User: My target is a PAS domain-containing protein, possibly just one domain of it: MKDTKLRYGTLLQLVENAQDGIVVAEKEDHDTILIYVNPAFEKLTGYNADEILYQDCRFLQGSDTEPDAVKTIRSAIDTAKPVRTILKNYRKDGTSFWNELSVTPFYDEVDQLTYYIGIQKDVTEEVELKNQLEAAQAKIAELEKQLEAGKV

The starting design is an 87-residue minibinder: SRRLFRREMSYLVRKALKGMPPGEAEALSRRADPILDRLSSARSRERAARFHDRLTAIVRSAGSGSEPLLARLRRAYEEFLEELDRE

Computed backbone of the complex, before any changes:
């Protein structure tokens, strides 16, 4: 931020007070290493920064995390391209949530490497409501088909 | 926290040694470990500076590509000193 009306401390508070999880990571071979997480990420995942920073972030994935979503994210990181996808992640206590993850690369000229900004939005309620609606619509369609056949 | 600082510095050292032959990287990593312990537990600026200087020397010996990582090490070290001053 070269020329802004906001003080540096206020800019930090924007990230610290965001309701969505915000992380900064860097790529190390096949690992994605977290170097910053905001309080919303800690609250969402149940992990403290002290236990997860400077380690690979695959700790959020479980056995039923979608392989295609994982592969899509890895490909985007490997090619330094932005990505947005929804995947199942797991909190420290083992409960799951649906994470709408966006990853945006930016090159830092001082550190001479590409950082990755990750934004995590919990979309569990939206996913579950969508699934409930789709199930209800499928049930209605099946019942209507049975009704139509019975008129014969 | 001192544990997080130790982990950050360890990560930066490993990153700096990554381009070296594995045997040399392992040897330098073994020399760095006790320095990292002493640096992260230091309670004075003078003691911290001595171990930071030794750690910096190890990273420099890894080769000419280490300057951005030396800058990151210095930045993390300066933040540690600020925390130390607040005690």
């Amino acid at each position: 931020m070269k020329d802004t009306k906001l003080r540096y401390g206020t800019l930090l508070q924007l990230v610290e007070n965001a309701q969505d999880g915000i992380v900064v990571a860097e790529k190390e071979d096949h690992d994605t290493i977290l170097i910053y997480v905001n309080p919303a990420f800690e609250k969402l995942t149940g992990y403290n920064a002290d236990e997860i920073l400077y380690q690979d972030c695959r700790f959020l994935q479980g056995s039923d995390t979608e392989p295609d979503a994982v592969k899509t994210i890895r490909s985007a990181i490997d090619t330094a391209k932005p990505v947005r996808t929804i995947l199942k992640n797991y909190r420290k206590d083992g409960t799951s949530f649906w994470n709408e993850l966006s990853v945006t690369p930016f090159y830092d000229e001082v550190d001479q490497l590409t950082y990755y900004i990750g934004i995590q939005k919990d979309v569990t309620e939206e996913v579950e409501l969508k699934n409930q609606l789709e199930a209800a619509q499928a049930k209605i369609a099946e019942l209507e088909k049975q009704l139509e056949a019975g008129k014969v | 926290s001192r544990r997080l600082f130790r982990r950050e510095m360890s990560y930066l050292v490993r990153k700096a040694l990554k381009g070296m032959p594995p045997g040399e990287a392992e040897a330098l990593s073994r020399r760095a470990d006790p320095i990292l312990d002493r640096l992260s537990s230091a309670r004075s600026r003078e003691r911290a500076a001595r171990f930071h200087d030794r750690l910096t020397a190890i990273v420099r010996s890894a080769g000419s590509g280490s300057e951005p990582l030396l800058a990151r090490l210095r930045r993390a070290y300066e933040e540690f000193l600020e925390e130390l001053d607040r005690e």

What does the site look like?

Reply: It pairs acidic side chains with a hydrophobic patch. The binder's helix 1 lays L4 against target L53 and Y54, and Y11 against target I33 and Y54. Binder K15, K18, R72 and R75 form salt bridges across target E26, E28, D29 and D111. All structures and effects on binding here are computed predictions, not measurements.

User: What does L4Y+Y11R+K15M+R72D do to the binder?

Reply: It is predicted to weaken binding greatly. No reliable pose emerges, so explanations are inferences. The variant removes the K15 and R72 salt bridges to target E26 and the Y11 ring, while D72 may repel the acidic site.

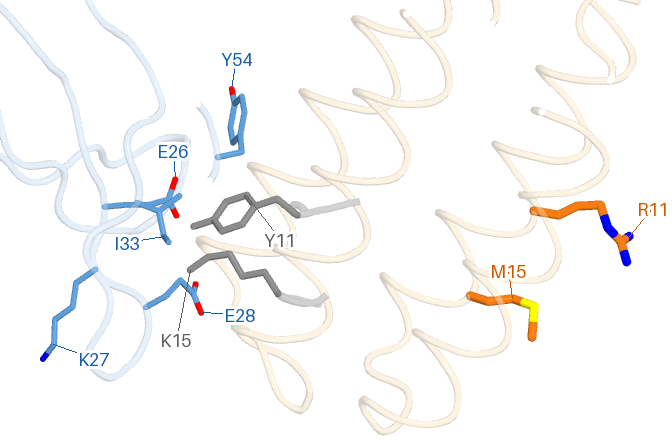
Y11R and K15M laid onto the parent pose near target E26, E28 and Y54, with old side chains gray, new ones orange and target residues blue. Each close-up shows one of several predicted models, with close polar atoms joined by dashes; the description keeps to bonds found in a majority of the models.

User: And L4R+K15S+E24A+P68S?

Reply: This is a much poorer predicted binder, with uncertain placement. Serine cannot reproduce K15's salt bridges to target E26 and E28, and P68's packing against target Q112 may also suffer.

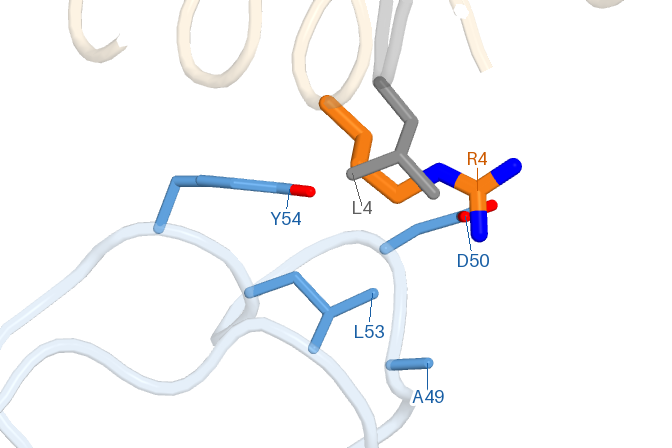
L4R beside target D50, L53 and Y54.

User: What about R3V+R14D+K15R+R72M?

Reply: It is computed to be strongly unfavorable. The new contacts are unresolved, but losing three arginines, including the one paired with target E26, plausibly reduces attraction to this acidic surface.

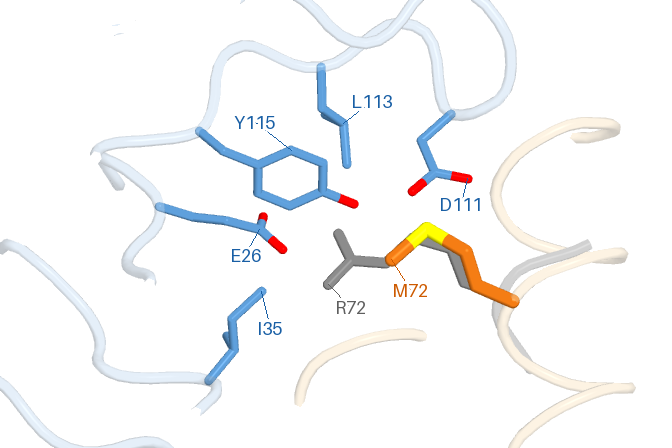
R72M near target E26, I35 and D111.

User: How does L4D+R72K fare?

Reply: Predicted binding is far weaker, and no dependable pose results. K72 keeps its positive charge with less reach, while D4 puts a carboxylate where leucine meets target L53 and Y54. Either could contribute.

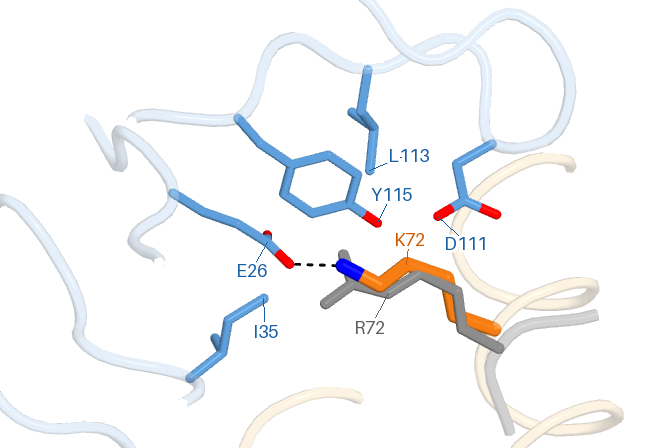
R72K near target E26, D111 and Y115.

User: What happens with L4F+Y11F?

Reply: The pair is computed to be very unfavorable, leaving the docking uncertain. F11 lacks the hydroxyl that hydrogen-bonds to target E26, and F4 may be too bulky for its patch.

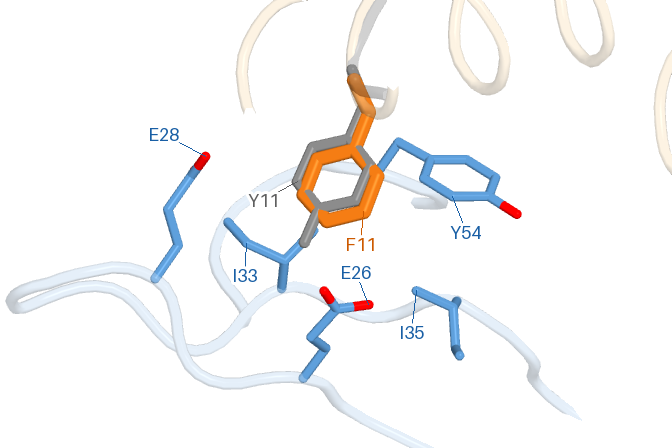
Y11F among target E26, I33 and Y54.

User: And R3K+L4I+R54Q+S66V?

Reply: This is a better predicted binder and becomes the parent sequence. I4 keeps leucine's contacts with target L53 and Y54 and adds target A49 and D50, suggesting that its branching fits better. K3 only grazes target D50, as R3 does, and binder positions 54 and 66 make no stable contact. No substitution is isolated, however.

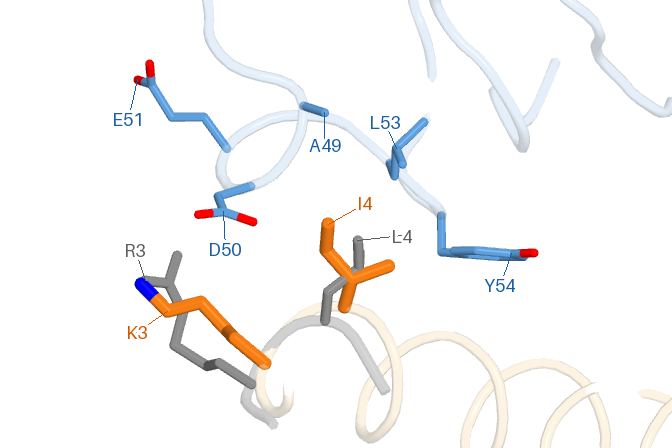
L4I and R3K beside target A49, D50, L53 and Y54.

User: What does I4F+Y11L+R14K+R75D do?

Reply: It is predicted to weaken binding sharply, with no trustworthy pose. In the parent sequence, R14 pairs with target E28 and R75 with target D111. D75 could turn the latter attraction into repulsion, and L11 cannot keep tyrosine's hydrogen bond.

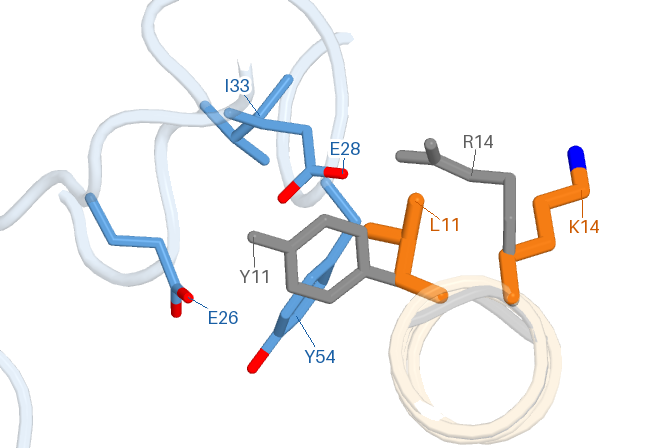
Y11L and R14K laid onto the parent pose near target E26, E28 and Y54.

User: How about I4L+K15D?

Reply: The variant is a far poorer predicted binder, and its placement is unclear. Leucine already docks in the starting design, so suspicion falls on D15, an acid replacing the lysine between target E26 and E28.

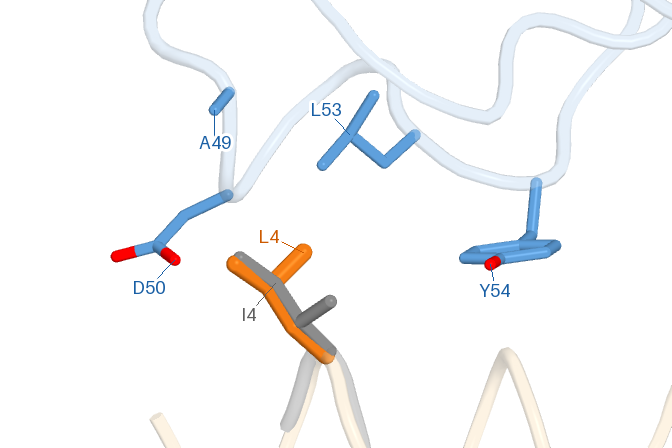
I4L laid onto the parent pose beside target A49, L53 and Y54.

User: And R7Y+E8W+R14N+R72I?

Reply: Computed binding is much weaker, without a settled pose. The set replaces side chains that hydrogen-bond to the target's D50 and L53 backbone and to its Y54, and removes salt bridges to target E28 and E26.

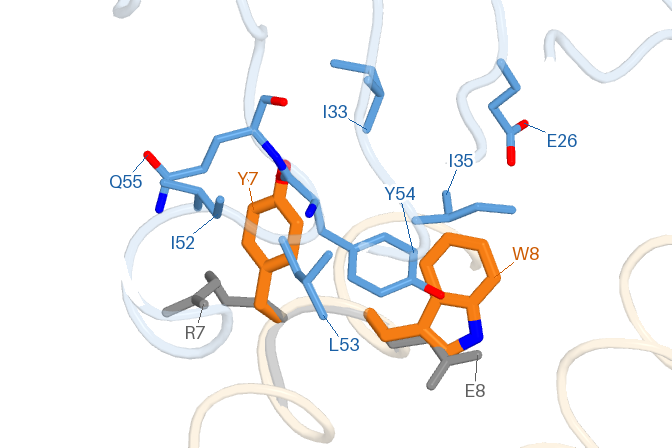
R7Y and E8W laid onto the parent pose near target L53, Y54 and Q55.

User: What comes of E8L+R14Y+L55A+A57S?

Reply: It is computed to be highly unfavorable. The new geometry is uncertain, but L8 cannot keep the hydrogen bond to target Y54, nor Y14 the salt bridge to target E28. L55A might also loosen the binder's own helix packing.

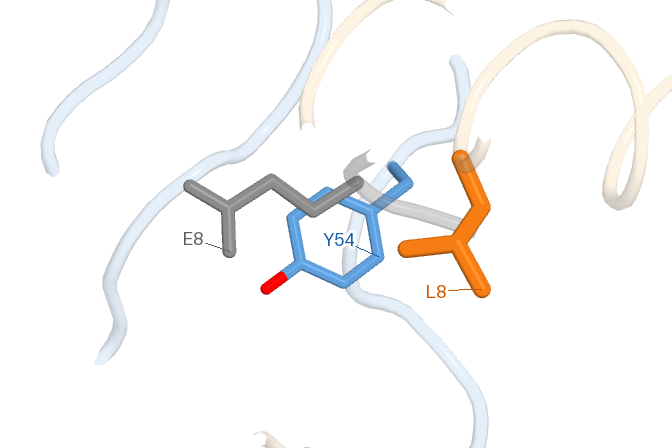
E8L next to target Y54.

User: What about K3G+I4Q+R14H+R72Y?

Reply: Predicted binding drops steeply, and no clear pose forms. Likely costs include a polar glutamine on the hydrophobic patch and the loss of arginines paired with target E28 and E26.

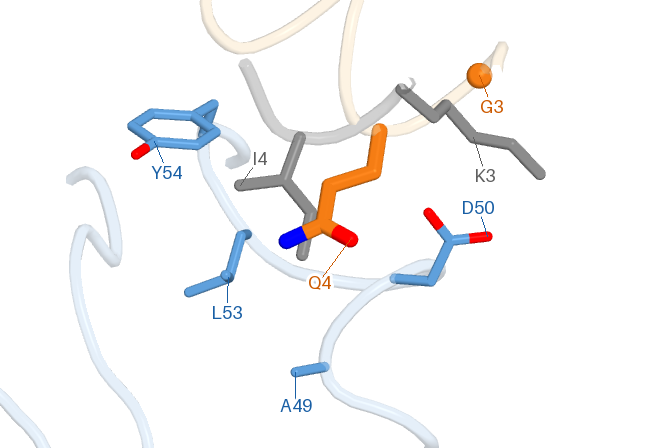
I4Q and K3G beside target A49, D50 and L53.

User: And I4H+E8L?

Reply: This too is a much poorer predicted binder, with unresolved contacts. Both original residues touch target Y54, so the pair may disturb packing and hydrogen bonding around one ring.

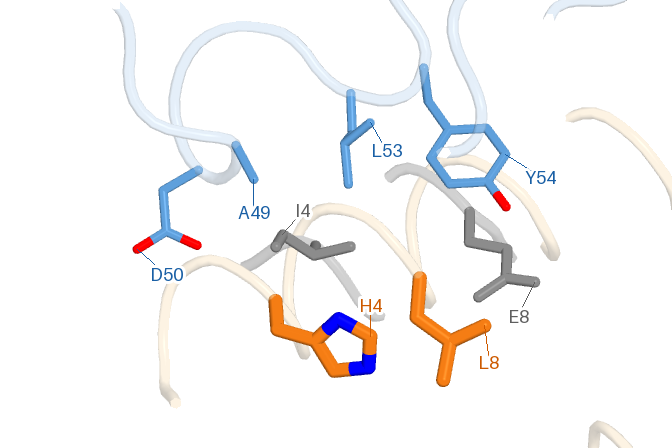
I4H and E8L laid onto the parent pose near target L53 and Y54.

User: How does E8R+R47E fare?

Reply: It is predicted to strengthen binding, and both substitutions enter the parent sequence. R8 still rests against target Y54 but loses the hydrogen bond, while position 47 in helix 3 has no lasting target contact before or after. These contacts do not explain the gain.

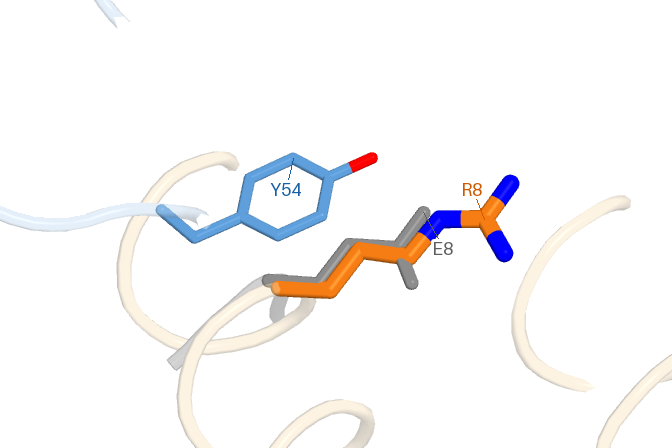
E8R next to target Y54.

User: What happens with I4R+R8M+R14A+K18R?

Reply: The result is a poorer predicted binder. R4 gains a salt bridge to target D50 but gives up packing against target A49 and Y54, possibly a bad trade. M8 and R18 keep their predecessors' contacts, position 14 now has no stable one to lose, and binder R7 leaves target Q55.

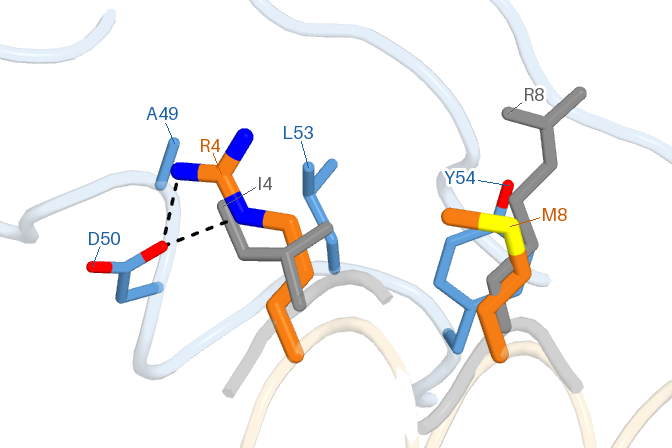
I4R and R8M near target D50, L53 and Y54.

User: And R7P+Y11S+K15I+R75K?

Reply: Binding is predicted to weaken greatly, with no reliable docking. Proline may distort helix 1, serine cannot fill the space of the Y11 ring, and I15 offers no charge to target E26 and E28.

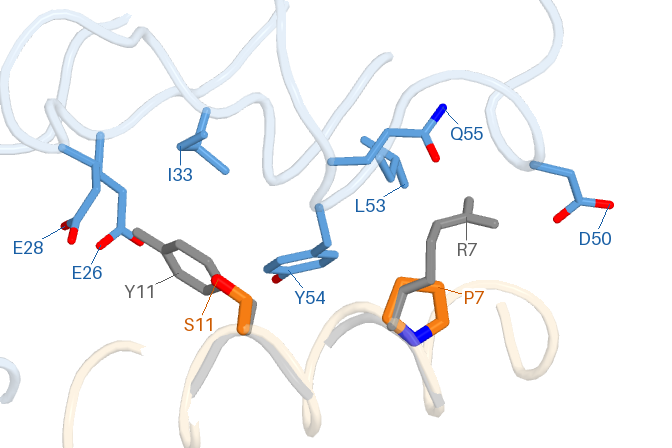
Y11S and R7P laid onto the parent pose near target E26, I33 and Y54.

User: What does K3R+R38E+R50S+H52N do?

Reply: Predicted binding is essentially unchanged, so the parent sequence stays. R3 only brushes target D50 and E51, and the other positions make no persistent contact. Binder R7 again loses target Q55, suggesting that this contact matters little.

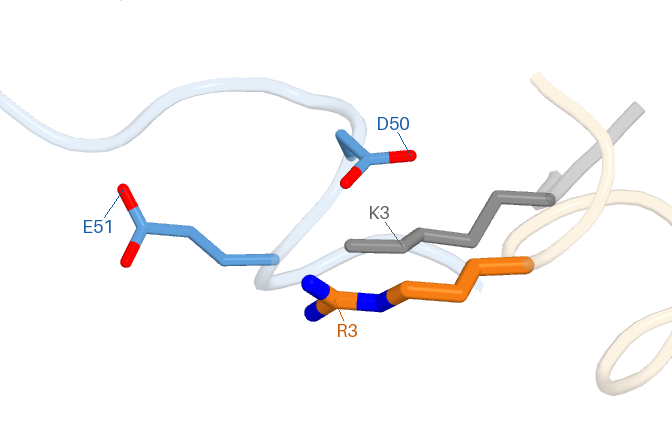
K3R beside target D50 and E51.

User: How about R8L+K18R?

Reply: It is computed to be unfavorable. L8 still lies against target Y54, and R18 retains the salt bridges to target E28 and D29. Binder R7 loses target Q55, but that also happens in the neutral variant, so the cause is unclear.

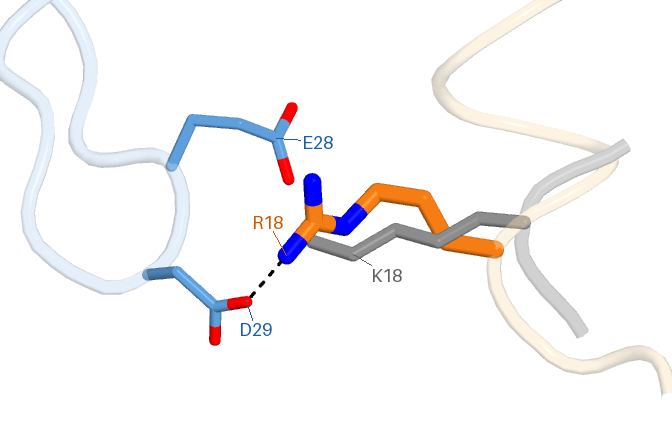
K18R beside target E28 and D29.

User: And R7N+R8E+L36A+S41A?

Reply: This variant is computed to be favorable and becomes the parent sequence. E8 restores the hydrogen bond to target Y54, whereas N7 gives up arginine's hydrogen bonds to the backbone of target D50 and L53 and only skims the surface. Positions 36 and 41 in helix 2 do not steadily touch the target. Since the opposite swap at position 8 also accompanies a gain, E8 cannot simply take the credit.

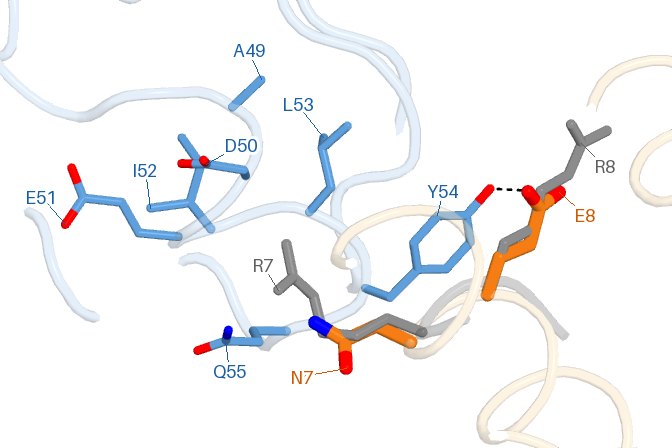
R7N and R8E near target D50, L53 and Y54.

User: Which design is best overall?

Reply: That latest variant, a far better predicted binder than the start, with a confidently modelled interface. It carries R3K+L4I+R7N+L36A+S41A+R47E+R54Q+S66V, with position 8 back at glutamate: SRKIFRNEMSYLVRKALKGMPPGEAEALSRRADPIADRLSAARSREEAARFHDQLTAIVRSAGSGVEPLLARLRRAYEEFLEELDRE

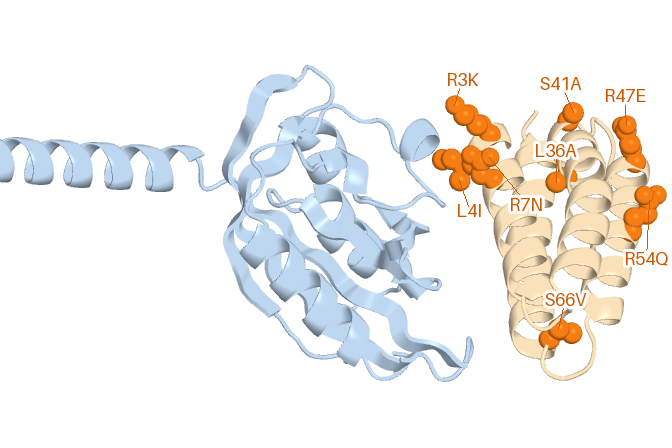
The final complex, with the target pale blue, the binder pale orange and side chains that differ from the start as orange spheres.

User: What does this target want from a binder?

Reply: The predictions favor compact hydrophobic packing beside a set of positive charges. On helix 1, that means isoleucine at 4 against target A49, D50 and L53, and tyrosine at 11, whose ring meets target I33 and Y54 while it hydrogen-bonds to target E26. Position 8 accepts glutamate or arginine against target Y54. K15 pairs with target E26 and E28, and K18 with target E28 and D29. On helix 4, R72 and R75 pair with target E26 and D111 respectively, and P68 rests on target Q112.

The predictions disfavor variants that remove or reverse those positive charges, replace Y11, put aromatic or polar residues at 4, or make 8 hydrophobic. Even lysine–arginine swaps at 15, 18, 72 and 75 appear only in poorer predicted binders. Because every variant combines substitutions, these preferences for single positions remain inferences.